Interviewer: What surface of the target does this nanobody cover?

Designer: A patch of strands and neighbouring loops on an MmcQ-like protein from Corynebacterium, where aromatic and methionine side chains lie among basic ones. All structures and binding effects here are computed predictions, not experimental findings.

Interviewer: The target sequence is: MDLFRIAGEHALELPATELTHPFGAGWDVYRVKDKMFCVLSHPEENPQRVPMVIVKAIPEEGERLRARYAEITPGYHMNKVHWNSIVDGPGISENLVRDLITDSYLAVVAGLPRAKRPVDPENHGLRQFGAGF

The starting nanobody is: QVQLVESGGALVQPGGSLRLSCAASGFTSDIIYMRWYRQAPGKEREWVAGIFLDTGETSYEDSVEGRFTISRDDARNTVYLQMNSLKPEDTAVYYCAAFTFDGDGGAYEYWGQGTQVTVSS

In silico complex, binder last:
């Protein structure tokens, strides 16, 4: 799977998302209202860099993901309790990557002041399989 | 109180060297990444160099690579920018930034007030 294309395209589809590069050209950082929710590590700028998608997760859910998927580990360079790294592998599907990015986005939005939220994190329609609540 | 304090900015001649320092204090969580950026009058802010404090991995803007070196102290609360072979186009206010986490795992950046570097004959 093209992990960067899938992750980058999905992150940009989320409302009010801005792509930034605070860590240099080899790192894509997607933000909502100045808060990071998705980080992509680009091997193109450094071929020895491990390609990964780094996202926020609720600690209990992050632990479950790491127990279930060998491709999911504590967030590289990030807070190890609230952030996970996803590398490509046989256990990782495109839909899982999209879902985990959306979950990270919604967790970050839930932490914003209500007036600044671009969506209602409880009623948003971004997770199509659960049907808009 | 959270502070980033830049120092070491000065007037130097072309071809000269300077070392900038950025001291971080008052942070309640580990700092994961520190960077330098610069802004010349009438220009947009430009990223210069950065370092991940957990691994020491560094990166540089193309125009400064080979001339500037970012490094960290052993306590991981101060970073340095060694600036060699300085050119007039390096003239700018140099700002330090640090990335950290709040208690809920939200990532955010804090940045300092800047130090002036002037490269002139």
């Amino acid at each position: 799977m093209d992990l960067f294309r899938i992750a980058g395209e999905h992150a940009l589809e989320l409302p009010a998302t801005e792509l930034t590069h605070p860590f240099g050209a080899g790192w894509d950082v997607y933000r909502v209202k100045d808060k990071m929710f998705c980080v992509l590590s680009h091997p193109e700028e450094n071929p020895q860099r491990v390609p990964m998608v780094i996202v926020k997760a609720i600690p209990e859910e992050g632990e479950r993901l790491r127990a279930r998927y060998a491709e999911i580990t504590p967030g590289y360079h990030m807070n190890k309790v609230h952030w996970n790294s996803i590398v490509d592998g046989p256990g990782i599907s495109e839909n899982l990557v999209r879902d985990l990015i959306t979950d990270s986005y919604l967790a970050v939005v839930a932490g914003l002041p209500r007036a600044k939220r671009p969506v209602d994190p409880e009623n948003h329609g971004l997770r199509q399989f659960g049907a808009g609540f | 109180q959270v502070q980033l304090v830049e120092s070491g900015g000065a007037l130097v001649q072309p071809g000269g060297s300077l070392r900038l320092s950025c001291a971080a204090s008052g942070f309640t969580s580990d700092i994961i990444y520190m960077r330098w950026y610069r802004q010349a009058p009438g220009k947009e802010r430009e990223w210069v160099a950065g370092i991940f404090l957990d691994t020491g991995e560094t990166s540089y803007e193309d125009s400064v690579e080979g001339r500037f070196t970012i490094s960290r102290d052993d306590a991981r609360n101060t970073v340095y920018l060694q600036m060699n072979s300085l050119k007039p186009e390096d003239t700018a206010v140099y700002y330090c930034a640090a990335f950290t986490f709040d208690g809920d795992g939200g990532a955010y950046e804090y940045w300092g007030q800047g130090t002036q570097v002037t490269v002139s004959s």

Numbering runs sequentially along each chain, without an antibody scheme. Should the binder's Phe52 to Trp be considered a gain-of-binding mutant?

Designer: Yes, it is predicted to gain binding and becomes the incumbent, the best design so far and the basis for further edits. This CDR2 residue keeps its contacts with target Phe23, Trp27 and His77 and adds Met78. The larger ring probably covers that patch more fully, although binder Asp104 loses a backbone hydrogen bond to target His82.

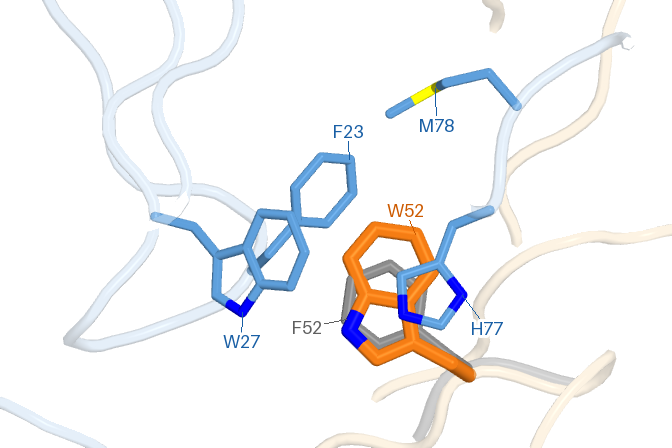
Phe52 to Trp, with the old side chain gray, the new one orange, and target Phe23, Trp27, His77 and Met78 blue. Each close-up shows one of several predicted models, with close polar atoms joined by dashes; the description keeps to bonds found in a majority of the models.

Interviewer: With Asp54 to Gln, does the binder become less sticky?

Designer: Yes, less sticky in the model, so Asp54 stays. This CDR2 aspartate rests against target His77 and hydrogen-bonds to it, whereas glutamine only grazes His77, Met78 and Lys80. A short acidic group seems better placed to meet the histidine.

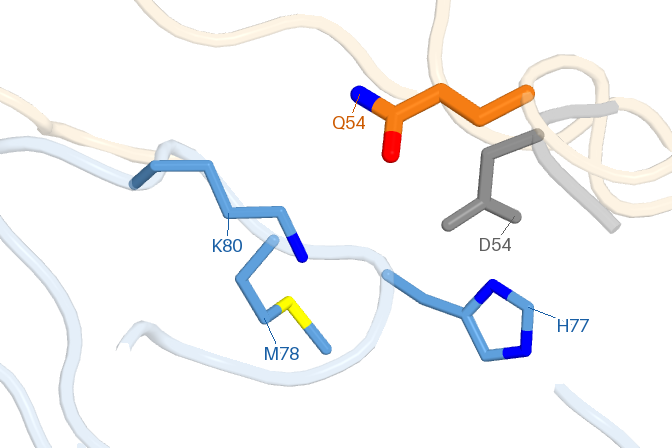
Asp54 to Gln, with target His77, Met78 and Lys80.

Interviewer: If we swap in Tyr33 to Arg, does the binder hold on any differently?

Designer: Yes, it is expected to lose much of its hold, and the edit is dropped. The CDR1 tyrosine lies against target Phe23 and hydrogen-bonds to its backbone. The mutant cannot be placed reliably, so a mismatch between charge and nonpolar surface is only an inference.

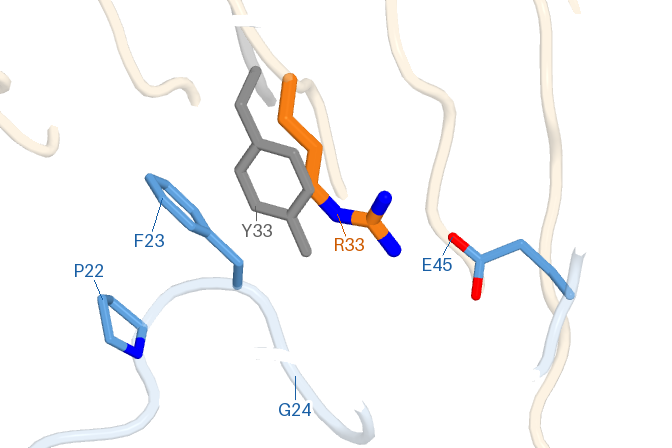
Tyr33 to Arg, with target Pro22, Phe23, Gly24 and Glu45.

Interviewer: How do Phe101 to Ile and Tyr108 to Ala together affect the bound state?

Designer: The computed bound state is greatly destabilised, and neither CDR3 edit is kept. Position 101 retains target Met78 and gains Met36 but loses Asn79 and Trp83. Position 108 gives up a faint contact with target Lys35, and binder Trp47 leaves target Phe23. Either edit could be responsible.

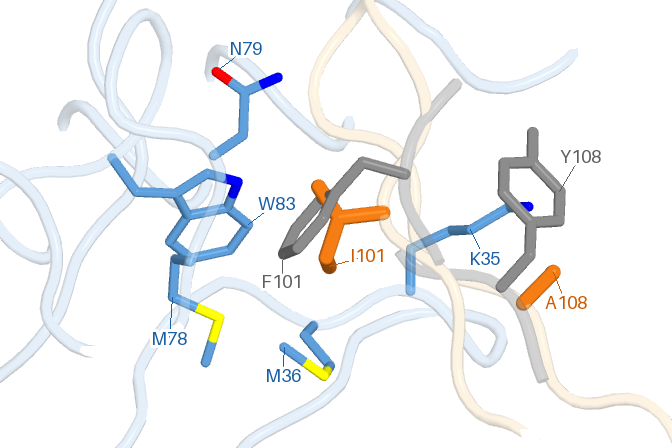
Phe101 to Ile and Tyr108 to Ala, with target Lys35, Met36, Met78, Asn79 and Trp83.

Interviewer: Does Thr55 to Asp count as a gain of binding?

Designer: No, the prediction is about neutral, so the incumbent stands. Threonine in CDR2 leans on target His77, while aspartate scarcely reaches it, suggesting that this contact contributes little.

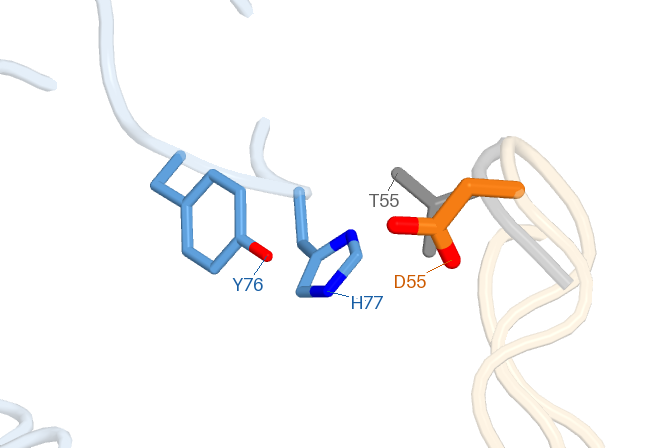
Thr55 to Asp, with target Tyr76 and His77.

Interviewer: Does Phe101 to Trp make the binder less sticky?

Designer: Yes, it is modelled as less sticky, and phenylalanine remains. Like isoleucine, tryptophan meets target Met36 and Met78 but misses Asn79 and Trp83. Binder Trp47 again leaves target Phe23, though binder Asp102 gains a salt bridge to target Lys35. Shape appears to matter here beyond hydrophobicity alone.

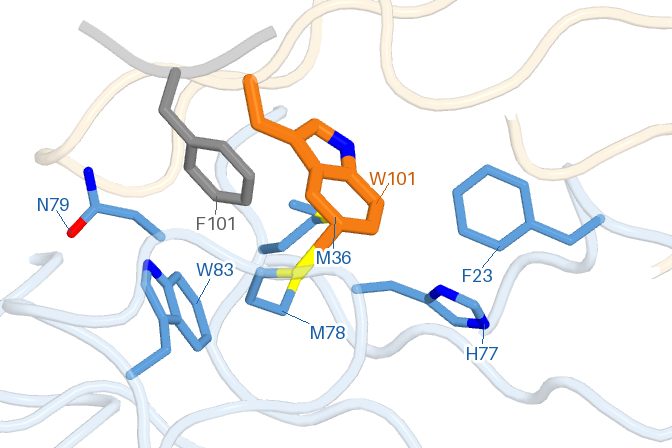
Phe101 to Trp, with target Met36, Met78, Asn79 and Trp83 among the residues drawn.

Interviewer: Does Phe99 to Arg change the binder's hold?

Designer: Yes, its predicted hold weakens sharply, so the edit is discarded. This CDR3 phenylalanine sits against target Pro22 and Phe23. Burying a charge there could be costly, but the mutant has no dependable pose to confirm that.

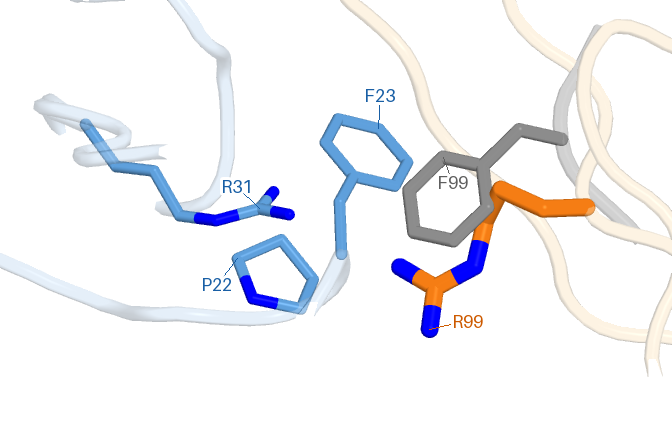
Phe99 to Arg, with target Pro22, Phe23 and Arg31.

Interviewer: How would you characterise the impact of Gly103 to Lys?

Designer: The modelled bound state is essentially unaltered, and glycine stays. Either residue merely brushes target His82, so this CDR3 position probably lies at the edge of the interface.

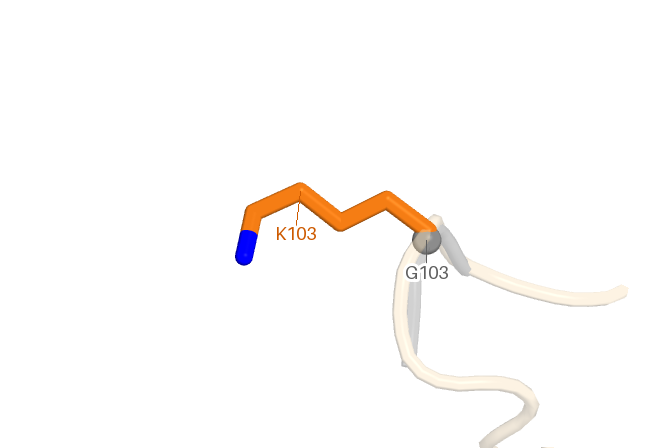
Gly103 to Lys, with no target residue near enough to draw.

Interviewer: Is Tyr33 to Phe a gain-of-binding mutant?

Designer: Yes, computed binding improves, making it the incumbent. The ring still meets target Phe23, while removing the hydroxyl removes the hydrogen bond to its backbone. The contacts don't explain the gain, though perhaps that bond fails to repay the cost of stripping water from the hydroxyl.

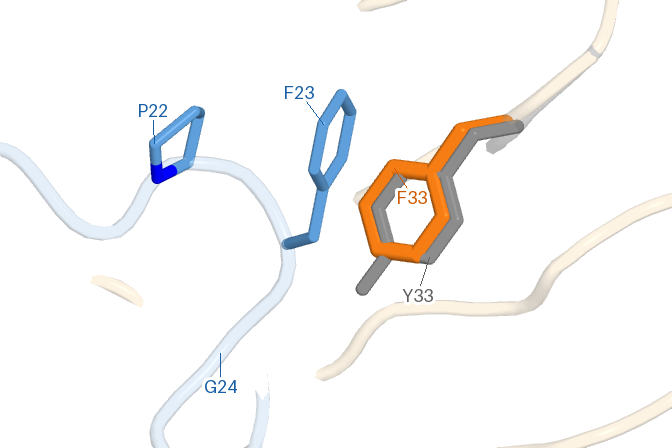
Tyr33 to Phe, with target Pro22, Phe23 and Gly24.

Interviewer: Is the binder less sticky with Phe99 to Ile?

Designer: No, it is predicted to be about equally sticky, so Phe99 stays. Isoleucine keeps target Phe23 and trades Pro22 for Met36. Binder Ile32 also reaches Phe23, and binder Glu109 forms a salt bridge with target Arg31. An aliphatic side chain apparently suffices here.

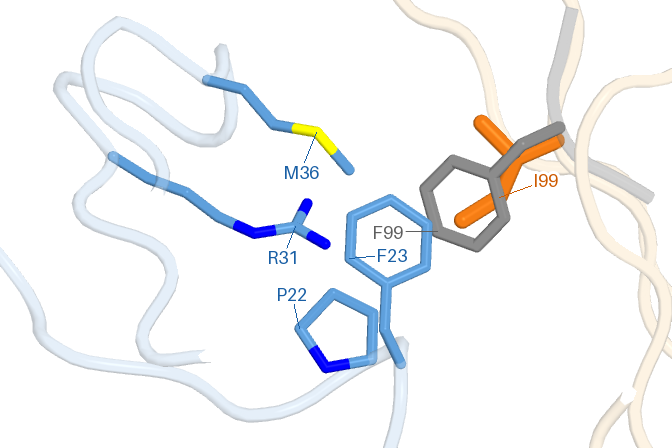
Phe99 to Ile, with target Pro22, Phe23, Arg31 and Met36.

Interviewer: If we swap in Phe33 to Met, is the hold any different?

Designer: Yes, the expected hold is far weaker, and Phe33 remains. Methionine still contacts target Phe23, but the binder's framework Trp47 loses both Phe23 and Gly24. A rigid ring may support the packing around this target loop in a way a flexible chain cannot, even though binder Ile32 now meets Phe23.

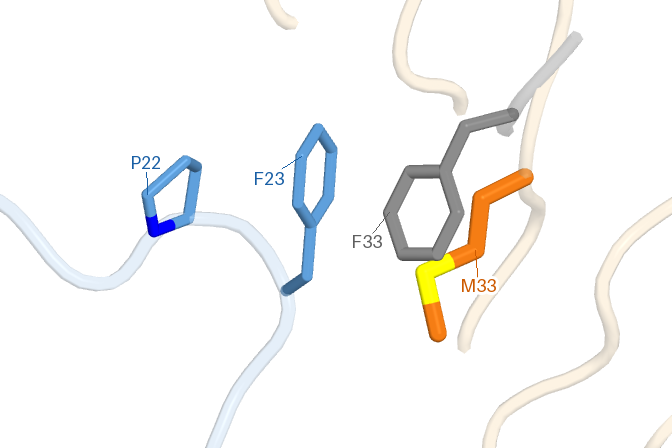
Phe33 to Met, with target Pro22 and Phe23.

Interviewer: What do Arg35 to Ser and Gly106 to Asn do to the bound state?

Designer: It is stabilised in the prediction, and both edits enter the incumbent. In CDR1, arginine lies against target Pro22 and hydrogen-bonds to its backbone, whereas serine hardly reaches it. In CDR3, asparagine turns a glancing contact with target Lys56 into a hydrogen bond. Binder Phe101 adds target Met36 and binder Glu109 pairs with target Arg31, while binder Tyr108 loses a hydrogen bond to target Lys35. The new amide may help, as may shedding arginine's bulk, but neither edit can be credited alone.

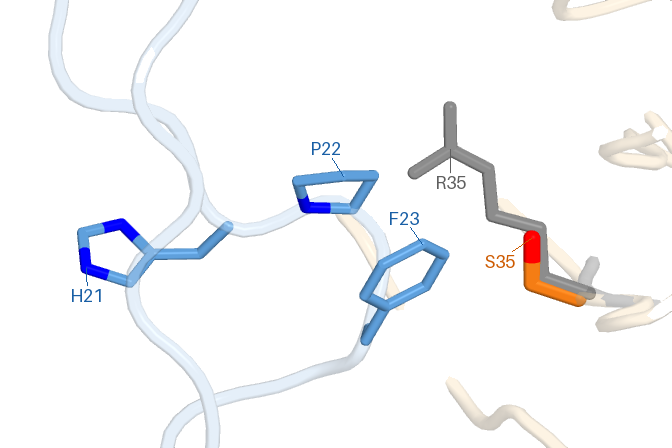
Arg35 to Ser, with target His21, Pro22 and Phe23.

Interviewer: Does Ser59 to Arg with Glu109 to Pro gain binding?

Designer: No, predicted binding falls, and the incumbent stands. Serine in CDR2 skims target Phe23 and Gly24, while arginine hydrogen-bonds to the Ala25 backbone and pairs with Glu44. Proline in CDR3 removes the salt bridge to target Arg31. Elsewhere, CDR3 gains contacts with target Lys35 and loses ones with Met36 and His82. The losses may outweigh the new bonds, but each edit's share is unknown.

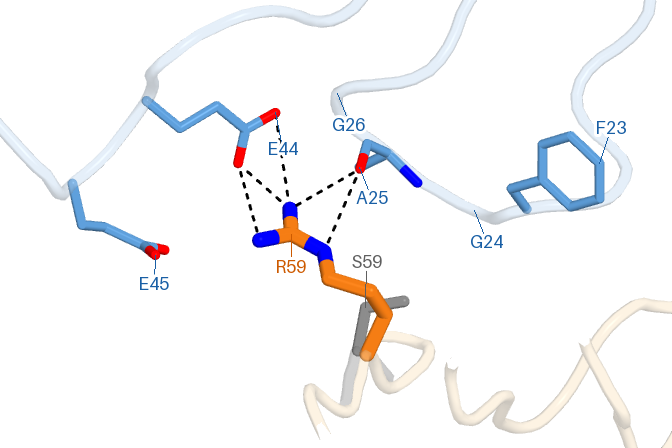
Ser59 to Arg, with target Phe23, Gly24, Ala25, Gly26, Glu44 and Glu45.

Interviewer: With Phe99 to Glu and Glu109 to Pro, does the binder become less sticky?

Designer: Yes, far less sticky in the model, so both are dropped. Glu99 keeps target Phe23 and pairs with Arg31 but loses Pro22. Position 109 forfeits its own bridge to Arg31, and binder Phe101 leaves target Met36. A penalty for charge at 99 would fit the arginine mutant too, although proline may contribute.

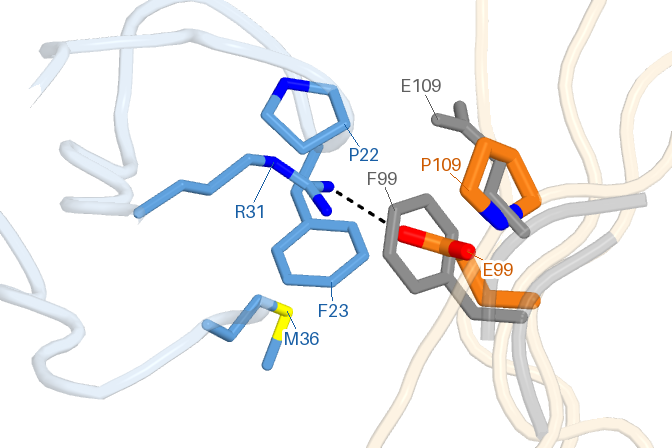
Phe99 to Glu and Glu109 to Pro, with target Pro22, Phe23, Arg31 and Met36.

Interviewer: How would you characterise the bound state with Phe101 to Arg and Glu109 to Asp?

Designer: It is predicted to be strongly destabilised, and neither edit is kept. Of target Met36, Met78, Asn79 and Trp83, arginine retains only Asn79, and the shorter aspartate loses target Arg31. The binder shifts, with its Trp47, Trp52 and Asp104 also losing contacts. Lost nonpolar packing and the broken salt bridge are both plausible causes.

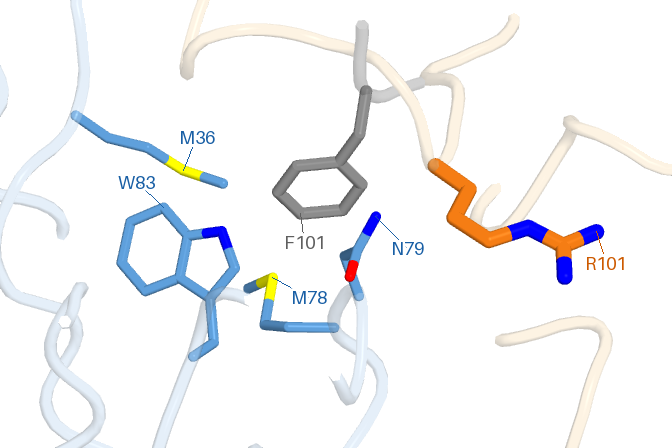
Phe101 to Arg, with target Met36, Met78, Asn79 and Trp83.

Interviewer: Which design is best overall?

Designer: The one carrying Phe52 to Trp, Tyr33 to Phe, Arg35 to Ser and Gly106 to Asn. Its predicted binding is far better than the starting design's, and its interface is modelled with confidence.

Its sequence is: QVQLVESGGALVQPGGSLRLSCAASGFTSDIIFMSWYRQAPGKEREWVAGIWLDTGETSYEDSVEGRFTISRDDARNTVYLQMNSLKPEDTAVYYCAAFTFDGDGNAYEYWGQGTQVTVSS

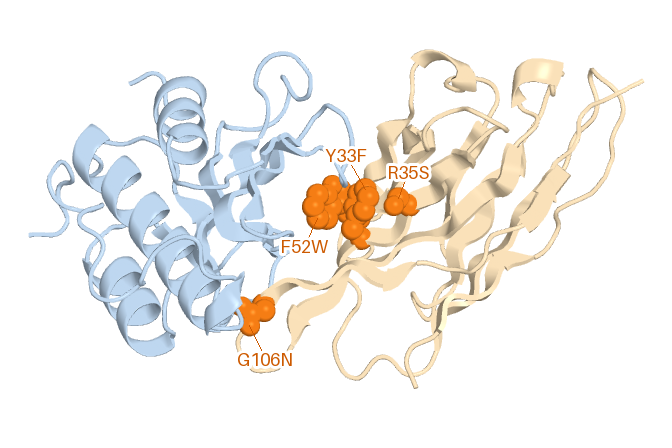
The final complex, with the target pale blue, the binder pale orange and side chains that differ from the start as orange spheres.

Interviewer: What does this target want from a binder?

Designer: The predictions favor well-fitted nonpolar side chains around target Phe23 and Met78. On the binder, that means tryptophan at 52, phenylalanine at 101, an aromatic ring at 33, preferably phenylalanine, and either phenylalanine or isoleucine at 99.

Around that core, they favor binder Asp54 against target His77. Binder Ser35, Asn106 bonding to target Lys56 and Glu109 pairing with target Arg31 are supported only by combined edits. Binder positions 55 and 103 tolerate the replacements tried. The predictions argue against arginine or methionine at 33, glutamine at 54, charge at 99 and reshaping the side chain at 101.